# Antibody substitutions against a Cellulomonas polyketide cyclase

The target was a polyketide cyclase from Cellulomonas.

Target sequence: MGRVTSIPIDAVVRSFPVDAATAWELVADLRNHERWIPLTRVSLDGPARVGARVTAVSGPFARRGFPGLADVMTIDRYDPPAGAEPGVATFTKTGHVLKGHASIVVVAAGPSSSRVFWSEDVYLAGPLPRRLTGALVSPFLGAMVRYALMRARQDARATDRLRNR

Starting antibody Fv, each chain numbered sequentially: VH: EVQLVESGGDLVKPGGSLKLSCAASGFTFSNYAMSWVRQTPDKRLEWVATINEIGDDTYYPDSVKGRFTISRDNAKNTLYLQMSSLKSEDSAMYYCARLHYYNDTYFEYWGQGTLVTVSA VL: DIVMTQSPSSLTVTAGEKVTMSCTSSQSLANKKKTLNYLTWYQQKPGQPPKVLIYWASKRASGVPDRFTGSGSGTDFTLTISSVQAEDLAVYYCQNAYGNPRTFGGGTKLELK

Predicted structure:
């Protein structure tokens, strides 16, 4: 184990029936989240790398390019998994409404299995205390993360079936 | 403090049924895959069942498949093992085990066990 | 099923001695890239449940003293205790962590003279 990675105890954890590299390609590219999260469009400034900007817009017509709630993020860390080293992606939220941090960590488990950890530490911009606005948004973000990971696991199972046959 | 407390072990006749429970505390139960592992009187260890963190994937060895059902209730922090068609070779100490949070290939914490004896 | 074979079945040693025990699997426990070996060691003291010592063949679990060292790869694995202490009296089991079914060796019993 090389670099120590701290995973928040409030992260959503899911087991994936694919190796860490495959799970990483699914969950760490936020463009894939568009398929999983309803009413949401995701765009990325070029390839996924440190400093790249990711914008997720949610709303009834967001997938058709109309305005909605924007979640603007900068990628702070984007380290794919390698052997015993976990895959780590971290994001700082820089939009006008949503502030805070997010992380996705992918750890190798068995030879064809992995675990994915996704945390959102988010609060609203403005004068209200961060603890209060964080507590208000946390249940909605948790539900979104659980739903997205459910969809990602379905994609992983489909990928596993094709690769193993 | 992590605690796993098994209960429900008993003396049963061959062909009988028994339901084991494991009460979990001191950690966020729904974040962990869980298993049952048994130790037979000759001190051999045998894996019995595994269930993932949300309960939608379960795994069994051939020796118990079709006879045992692992389940969990995350609202009650409880793991279960429903055993049916019990045989004398199922006599063992049954341990509730928590798989590691980060790497779920090994049994990080074990309870003290509950004894199951299958005898005519 | 992967068969796990441990030797010797028992050891009697003097406190302070170095102890080595082996575990052999019927097939490789290495991943495809051979970067990890899925072998776990447990210690079981009398009247207690097993406790993990070593995972991935060589990594110590949290709180495990430095005197416990795991080594080996592929099918041949070794647990070494550099200076045996009285509290190390136990049965030591290896476990296939490569896949299901997760199988255990028959154990090595460590006793002090």
């Amino acid at each position: 184990m090389g670099r120590v990675t701290s995973i928040p105890i409030d992260a959503v954890v899911r087991s994936f029936p694919v190796d860490a590299a495959t799970a990483w390609e699914l969950v760490a590219d936020l463009r894939n989240h568009e398929r999983w999260i309803p009413l949401t469009r995701v765009s990325l400034d070029g390839p996924a790398r440190v400093g790249a900007r990711v914008t997720a817009v949610s709303g009834p017509f967001a997938r058709r390019g109309f305005p909605g709630l924007a979640d603007v993020m900068t990628i702070d860390r984007y380290d794919p998994p390698a052997g015993a080293e976990p895959g780590v992606a971290t994001f700082t939220k820089t939009g006008h409404v949503l502030k805070g941090h997010a992380s996705i960590v992918v750890v190798a488990a068995g030879p064809s299995s992995s675990r994915v950890f996704w945390s959102e530490d988010v609060y609203l911009a403005g004068p209200l205390p961060r603890r209060l606005t964080g507590a208000l948004v946390s249940p909605f973000l948790g539900a979104m993360v659980r739903y997205a990971l459910m969809r990602a696991r379905q994609d992983a199972r489909a990928t596993d079936r094709l690769r193993n046959r | 403090e992590v605690q796993l407390v098994e209960s429900g072990g008993d003396l049963v006749k061959p062909g009988g049924s028994l339901k084991l429970s494991c009460a979990a505390s001191g950690f966020t139960f729904s974040n962990y895959a869980m298993s049952w592992v048994r130790q037979t009187p000759d001190k051999r260890l045998e894996w019995v069942a595994t269930i993932n963190e949300i309960g939608d994937d379960t795994y069994y060895p051939d020796s118990v498949k079709g006879r045992f059902t692992i389940s969990r209730d995350n609202a009650k922090n409880t793991l279960y093992l429903q055993m049916s068609s019990l045989k004398s070779e199922d006599s063992a100490m049954y341990y509730c085990a928590r798989l590691h949070y980060y790497n779920d290939t090994y049994f990080e914490y074990w309870g003290q066990g509950t004894l199951v004896t299958v005898s005519a | 099923d992967i068969v796990m074979t441990q030797s010797p079945s028992s050891l009697t040693v003097t406190a302070g001695e170095k102890v080595t025990m082996s575990c052999t699997s019927s097939q490789s426990l290495a991943n495809k890239k051979k970067t990890l070996n899925y072998l776990t060691w447990y210690q079981q003291k009398p009247g207690q449940p097993p406790k993990v010592l070593i995972y991935w063949a060589s990594k110590r679990a949290s709180g495990v003293p430095d005197r416990f060292t795991g080594s080996g790869s592929g099918t041949d694995f070794t647990l070494t205790i550099s200076s045996v202490q009285a509290e190390d009296l136990a049965v030591y089991y290896c476990q296939n962590a490569y896949g299901n079914p997760r199988t255990f060796g028959g154990g090595t019993k460590l006793e002090l003279k």

The structures and binding effects described here are computed, and should be read as plausible estimates rather than measurements.

## Step 1: heavy-chain I54L, D56E and D104Y

Heavy-chain I54 lay against target R14, D56 formed a salt bridge with target R153, and D104 both packed and paired with target R115. With all three replaced, the design ranked far lower than the start. No reliable pose emerged, so the damage could not be traced to a particular contact.

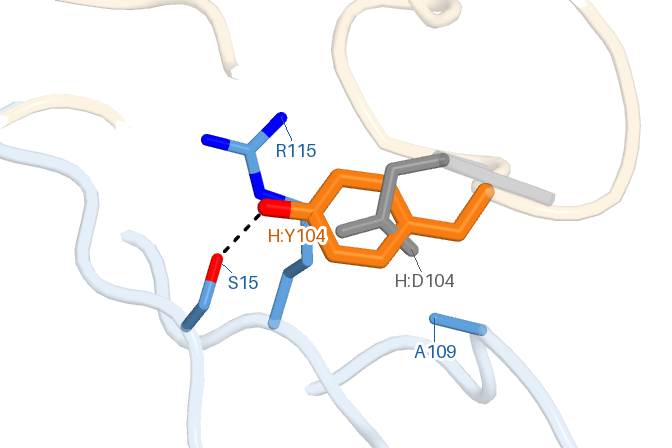
Heavy-chain D104Y near target S15, A109 and R115, with the old side chain gray, the new one orange and target residues blue. In every panel, a dashed line is a polar contact in that particular model; the text counts only contacts that most of the models share.

## Step 2: heavy-chain D104Y and light-chain N31L

Tyrosine again replaced the aspartate paired with target R115, while leucine replaced light-chain N31, which grazed target P111. Predicted affinity was far lower, and the pose was again uncertain. The shared D104Y came under suspicion, for its bulk or its missing charge, although it was never tested alone.

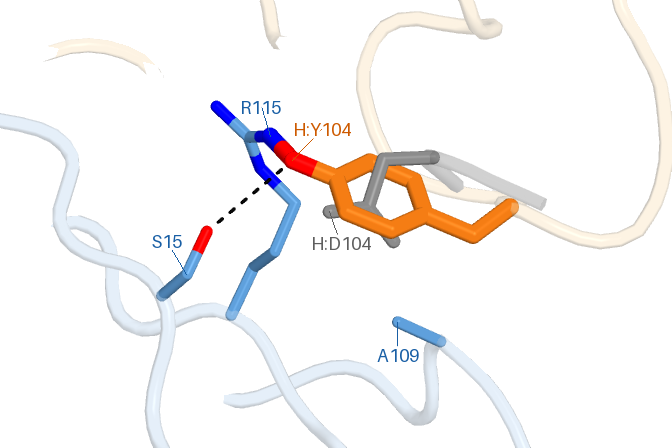
Heavy-chain D104Y beside target S15, A109 and R115.

## Step 3: heavy-chain T105V and light-chain N31D

Heavy-chain T105 rested on target A109, and light-chain N31 lay at the edge of target P111. The variant ranked higher and became the running best.

Both new side chains made only faint contact, which explained little. Nearby, the backbones of heavy-chain H100 and Y102 gained hydrogen bonds to target R115, and the D104 backbone bonded to that of target A109, although some other R115 contacts disappeared. The heavy-chain CDR3 loop may have settled better against the target's strands.

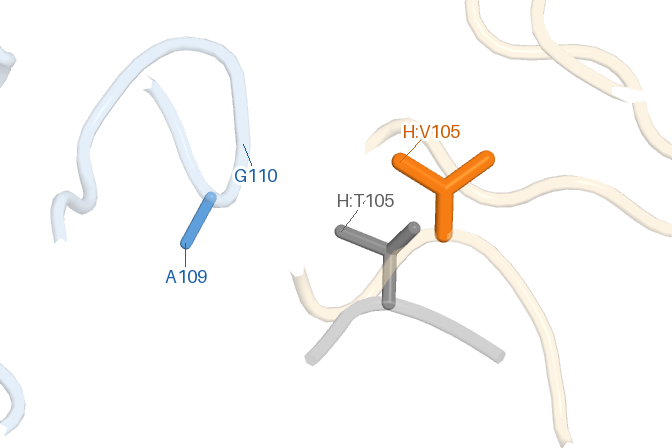
Heavy-chain T105V beside target A109 and G110.

## Step 4: heavy-chain D56Y and Y102K

Heavy-chain D56 paired with target R153, while Y102 packed against target I7 and F117 and bonded to target R115 through its backbone. The substitutions lowered predicted affinity relative to the running best.

Y56 only brushed the arginine, and K102 retained just the I7 contact. Losing a charge pair and placing a charge on a nonpolar patch could each have contributed.

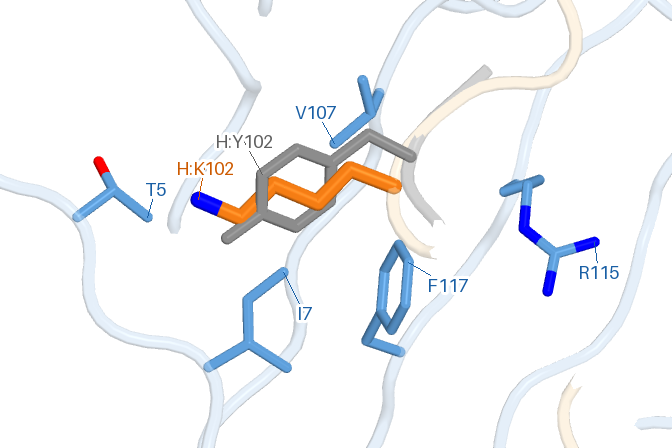
Heavy-chain Y102K among target I7, V107, R115 and F117.

## Step 5: heavy-chain N31L, N52V and D104G

Heavy-chain N31 packed on target V13, N52 skimmed target R153, and D104 held both the R115 salt bridge and the A109 backbone bond. The ranking was essentially unchanged, and the running best stayed.

L31 kept the V13 contact and V52 reached target S15. G104 gave up both bonds, but heavy-chain E53 gained salt bridges to target R14 and R115, and D56 gained one to R14. The charge at 104 thus appeared dispensable, at least when other acids could compensate.

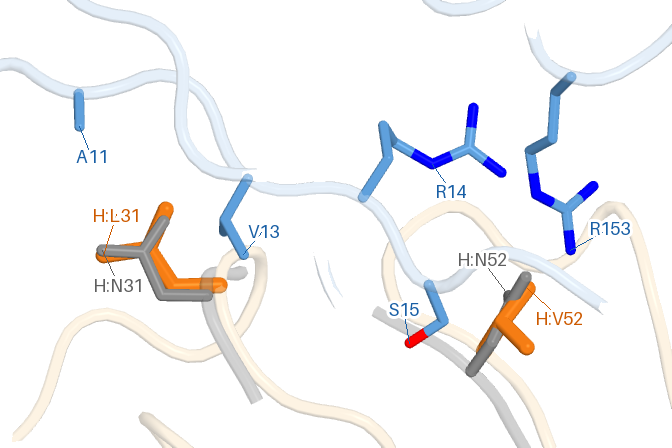
Heavy-chain N31L and N52V near target V13, R14, S15 and R153.

## Step 6: heavy-chain Y102H and N103Y, light-chain T35V

Heavy-chain Y102 covered target I7 and F117, and N103 touched target A109 and bonded through its backbone to target R115. Light-chain T35 grazed target G83. This combination ranked lower.

H102 kept the tyrosine's contacts and added target V107, while light-chain V35 remained peripheral. Heavy-chain Y103 also lay on V107, but lost the asparagine's contacts. A more polar ring at 102 or a displaced backbone at 103 may have outweighed the added packing.

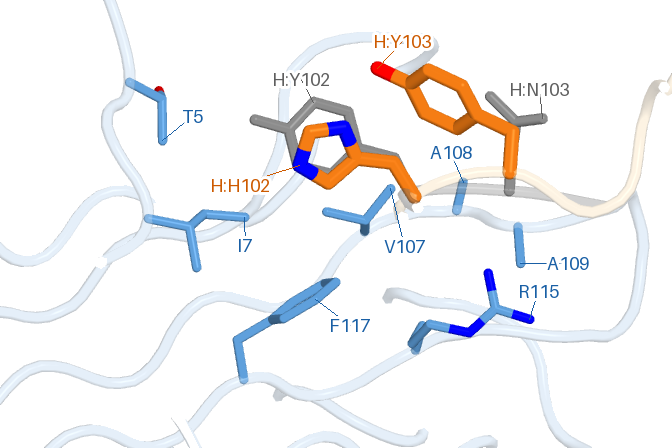
Heavy-chain Y102H and N103Y near target I7, V107, A109, R115 and F117.

## Step 7: heavy-chain D57F, Y102A and N103K

Heavy-chain D57 bridged R153 and R157 on a target helix, while Y102 and N103 lay across the patch around target I7, F117 and A109. Predicted affinity fell far below that of the running best.

F57 packed against both arginines but could not balance their charge. A102 touched only F117, and K103 found no stable partner. Weaker charge pairing and thinner packing probably both mattered.

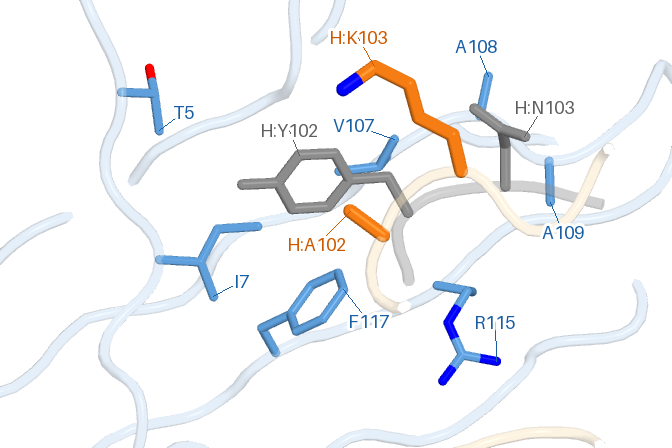
Heavy-chain Y102A and N103K near target I7, A109, R115 and F117.

## Step 8: heavy-chain Y102D, light-chain T35I and Y38K

Heavy-chain Y102 sat on target I7 and F117, light-chain T35 bordered target G83, and light-chain Y38 covered target G110 and P111. The design ranked far lower and yielded no dependable pose. Two aromatic rings on largely nonpolar surfaces had become charged groups, which are costly to remove from water, a plausible cause of the drop.

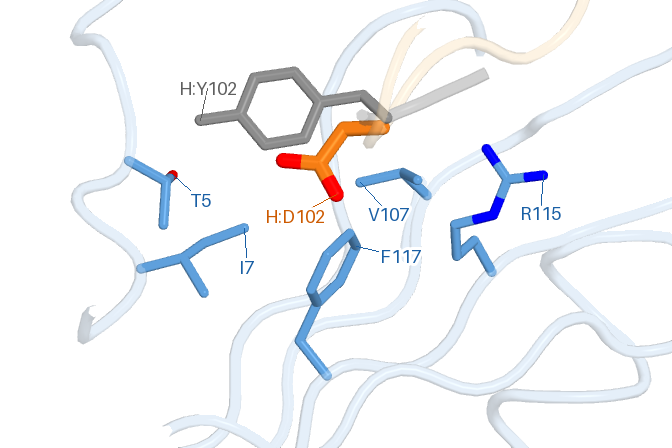
Heavy-chain Y102D, overlaid on the earlier design's pose, near target I7, V107, R115 and F117.

## Step 9: heavy-chain A33N, N52D and H100N

Heavy-chain A33 and N52 made marginal contact with target R115 and R153, respectively, and the H100 backbone bonded to R115. Predicted affinity rose, making this the new running best.

N33 hydrogen-bonded to target S15, and D52 formed salt bridges with target R14 and R153. N100 lost the backbone bond, but heavy-chain E53 gained bridges to R14 and R115. A closer polar match to this arginine-rich surface was the likely benefit, though no substitution was isolated.

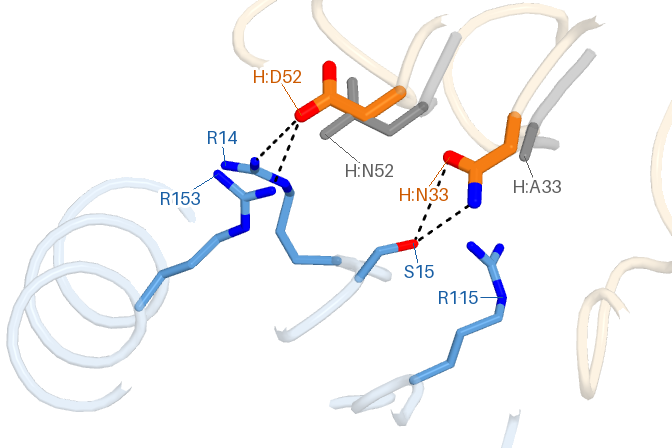
Heavy-chain N52D and A33N among target R14, S15, R115 and R153.

## Step 10: heavy-chain I54V and V105G, light-chain Y38M

Heavy-chain I54 packed on target R14, and V105 lightly touched target A109. Light-chain Y38 covered target G110 and P111 and hydrogen-bonded to the G110 backbone. Together the substitutions ranked far lower.

Contact thinned at every site. Heavy-chain V54 scarcely reached R14, G105 had no lasting contact, and light-chain M38 kept only the G110 packing. Methionine offered neither a hydroxyl for the bond nor a flat face for the proline, which may explain part of the loss.

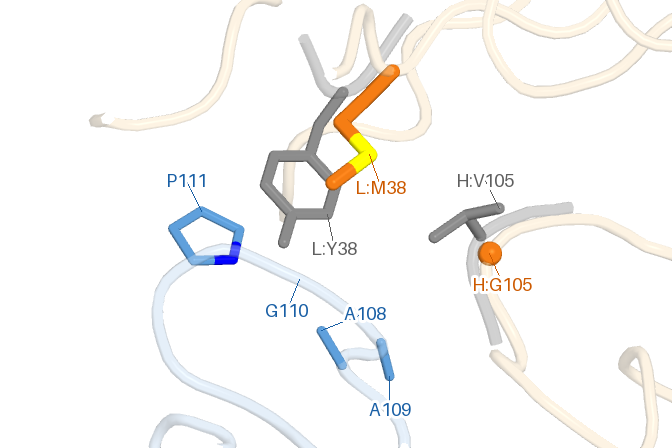
Light-chain Y38M and heavy-chain V105G beside target A109, G110 and P111.

## Step 11: light-chain T35Y and L36I

Light-chain T35 grazed target G83, and L36 packed on target G83 and A84. Predicted affinity stayed about level, so neither substitution was kept. Y35 still hardly met the target, and I36 retained A84, suggesting that this rim of the interface tolerated different shapes.

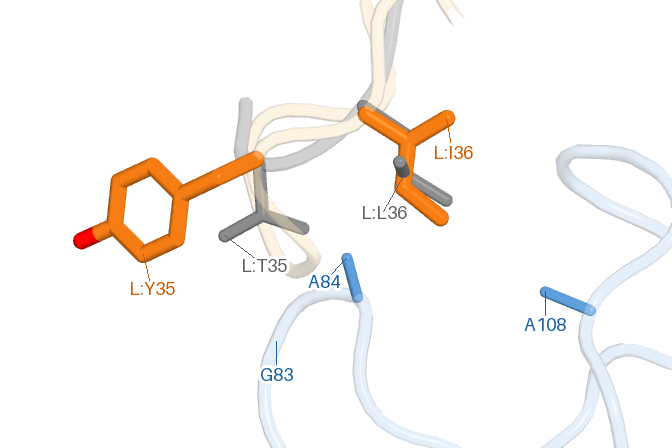
Light-chain L36I and T35Y beside target G83 and A84.

## Step 12: heavy-chain E53D, light-chain T35V and Y38H

Heavy-chain E53 packed on target R14 and S15, hydrogen-bonded to the S15 side chain and backbone, and paired with target R14 and R115. Light-chain T35 bordered target G83, and Y38 covered target P111 and bonded to G110. The result ranked lower than the running best.

Heavy-chain D53 retained only the R14 salt bridge, apparently too short to sustain the glutamate's network. Light-chain V35 packed on G83, while H38 kept the ring's packing but lost its hydrogen bond. Reach may have mattered at both 53 and 38.

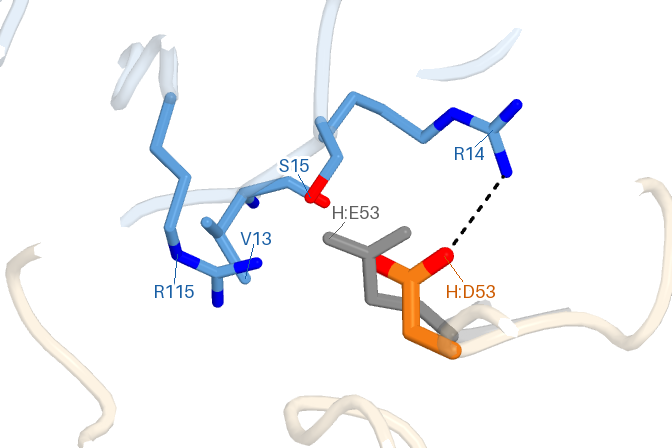
Heavy-chain E53D near target R14, S15 and R115.

## Step 13: heavy-chain Y102I and D104A

Heavy-chain Y102 by now packed only on target I7, and D104 paired with target R115. Predicted affinity was higher, and the pair entered the running best.

I102 touched both I7 and V107 of the target, whereas A104 only brushed R115. The gain came despite losing that salt bridge and those from heavy-chain D52, E53 and D56 to target R14. A branched hydrocarbon may have suited the aliphatic patch better. Alanine's acceptance also suggested that bulk, more than lost charge, had counted against D104Y.

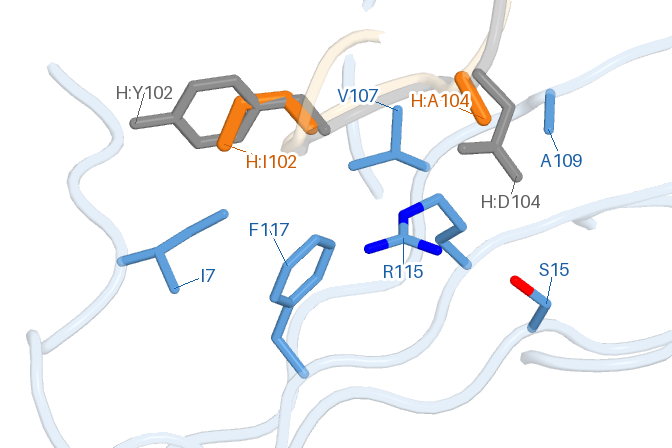
Heavy-chain Y102I and D104A near target I7, V107, A109 and R115.

## Step 14: heavy-chain N31K and V105W

Heavy-chain N31 packed on target V13 and bonded through its backbone to target R115, while V105 rested on target A109. The variant ranked far lower.

K31 preserved both contacts and added a hydrogen bond to the target I9 backbone. W105 barely met A109, and light-chain Y38 lost its bond to target G110. The contacts alone did not explain so large a drop. Tryptophan may have crowded neighboring loops, or lysine may have been unfavorable near the target's arginines.

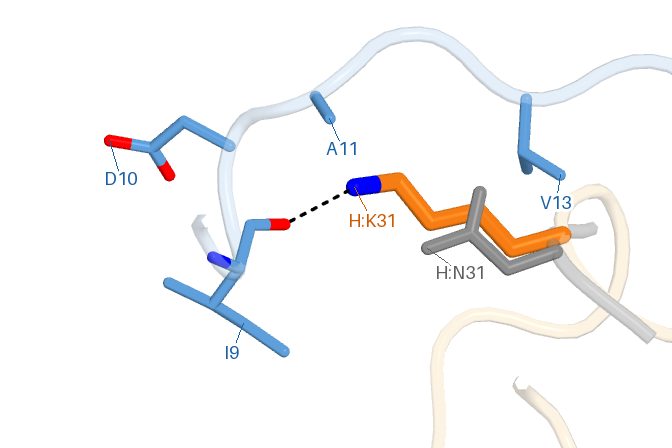
Heavy-chain N31K near target I9, A11 and V13.

## Step 15: light-chain L36Q and Y98V

Light-chain L36 lay on target G83 and A84, and Y98 on target P111. Their replacement made little difference to the ranking, and the running best was retained.

Q36 made looser contact, V98 still packed on the proline, and light-chain Y38 lost its bond to target G110. Neither original side chain seemed essential, nor did that hydrogen bond by itself.

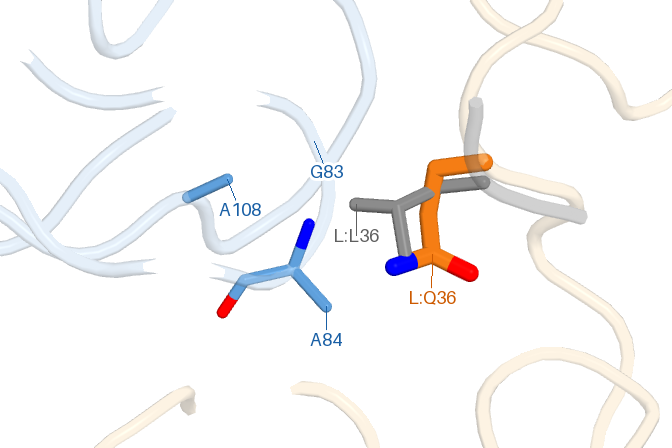
Light-chain L36Q beside target G83 and A84.

## Step 16: heavy-chain I102Y and A104L, light-chain L36K

Heavy-chain I102 spanned target I7 and V107, A104 grazed target R115, and light-chain L36 covered target G83 and A84. Predicted affinity was lower.

The restored heavy-chain Y102 lost V107, and L104 packed against target A109 and R115. Light-chain K36 kept only A84, while light-chain W56 lost its A84 contact and Y38 its G110 bond. The result fitted a preference for isoleucine at 102 and a compact residue at 104, though the lysine could also have contributed.

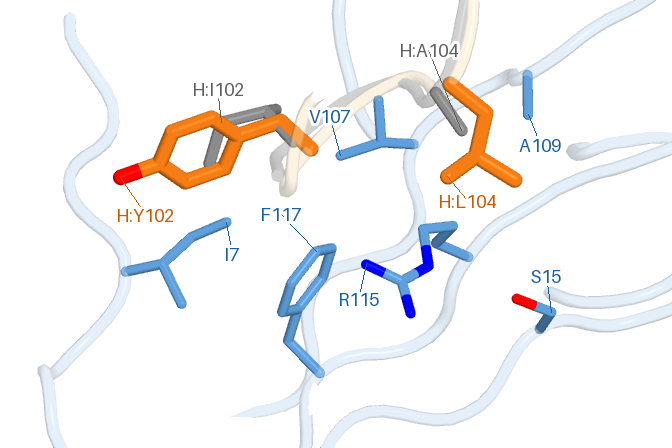
Heavy-chain I102Y and A104L near target I7, V107, A109 and R115.

## The resulting design and the target's preferences

The overall best came from step 13. It carried heavy-chain A33N, N52D, H100N, Y102I, D104A and T105V, together with light-chain N31D. It ranked far higher than the start, and its interface was predicted with confidence.

Final sequence: VH: EVQLVESGGDLVKPGGSLKLSCAASGFTFSNYNMSWVRQTPDKRLEWVATIDEIGDDTYYPDSVKGRFTISRDNAKNTLYLQMSSLKSEDSAMYYCARLNYINAVYFEYWGQGTLVTVSA VL: DIVMTQSPSSLTVTAGEKVTMSCTSSQSLADKKKTLNYLTWYQQKPGQPPKVLIYWASKRASGVPDRFTGSGSGTDFTLTISSVQAEDLAVYYCQNAYGNPRTFGGGTKLELK

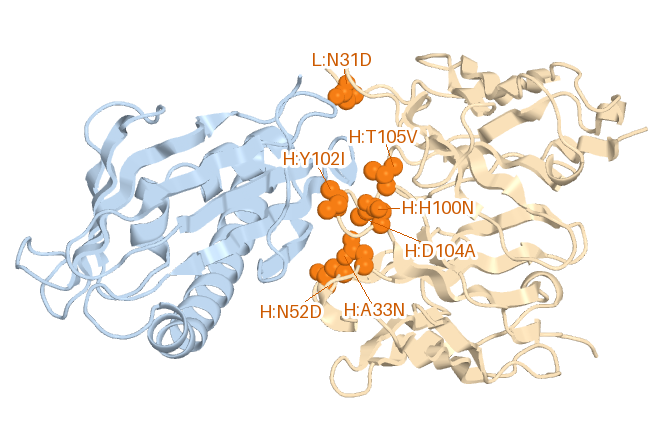
The final complex, with the target pale blue, the antibody pale orange and side chains that differ from the start as orange spheres.

Because substitutions were always combined, preferences at single positions remain inferences. On the target's basic surface, the predictions favored acids: heavy-chain D52, D56 and D57 facing R153, with D57 also reaching R157. They favored the length of glutamate at heavy-chain 53, linking target S15 and R115, with N33 also bonding to S15 and I54 packing on R14. The backbones of heavy-chain N31 and Y101 further held target R115, while those residues packed on V13 and F117.

On the nonpolar surface, the predictions favored isoleucine at heavy-chain 102 against target I7 and V107, a small residue at 104, and valine at 105 against target A109. Light-chain Y38 was preferred over target G110 and P111, since every design replacing it ranked lower. Light-chain positions 35, 36 and 98 appeared more forgiving.

The predictions argued against trading the heavy-chain acids at 56 and 57 for aromatic rings, shortening E53, placing charge at 102, adding bulk at 104, or taking 105 to either extreme of size. They also disfavored every design that introduced a lysine at this arginine-rich interface.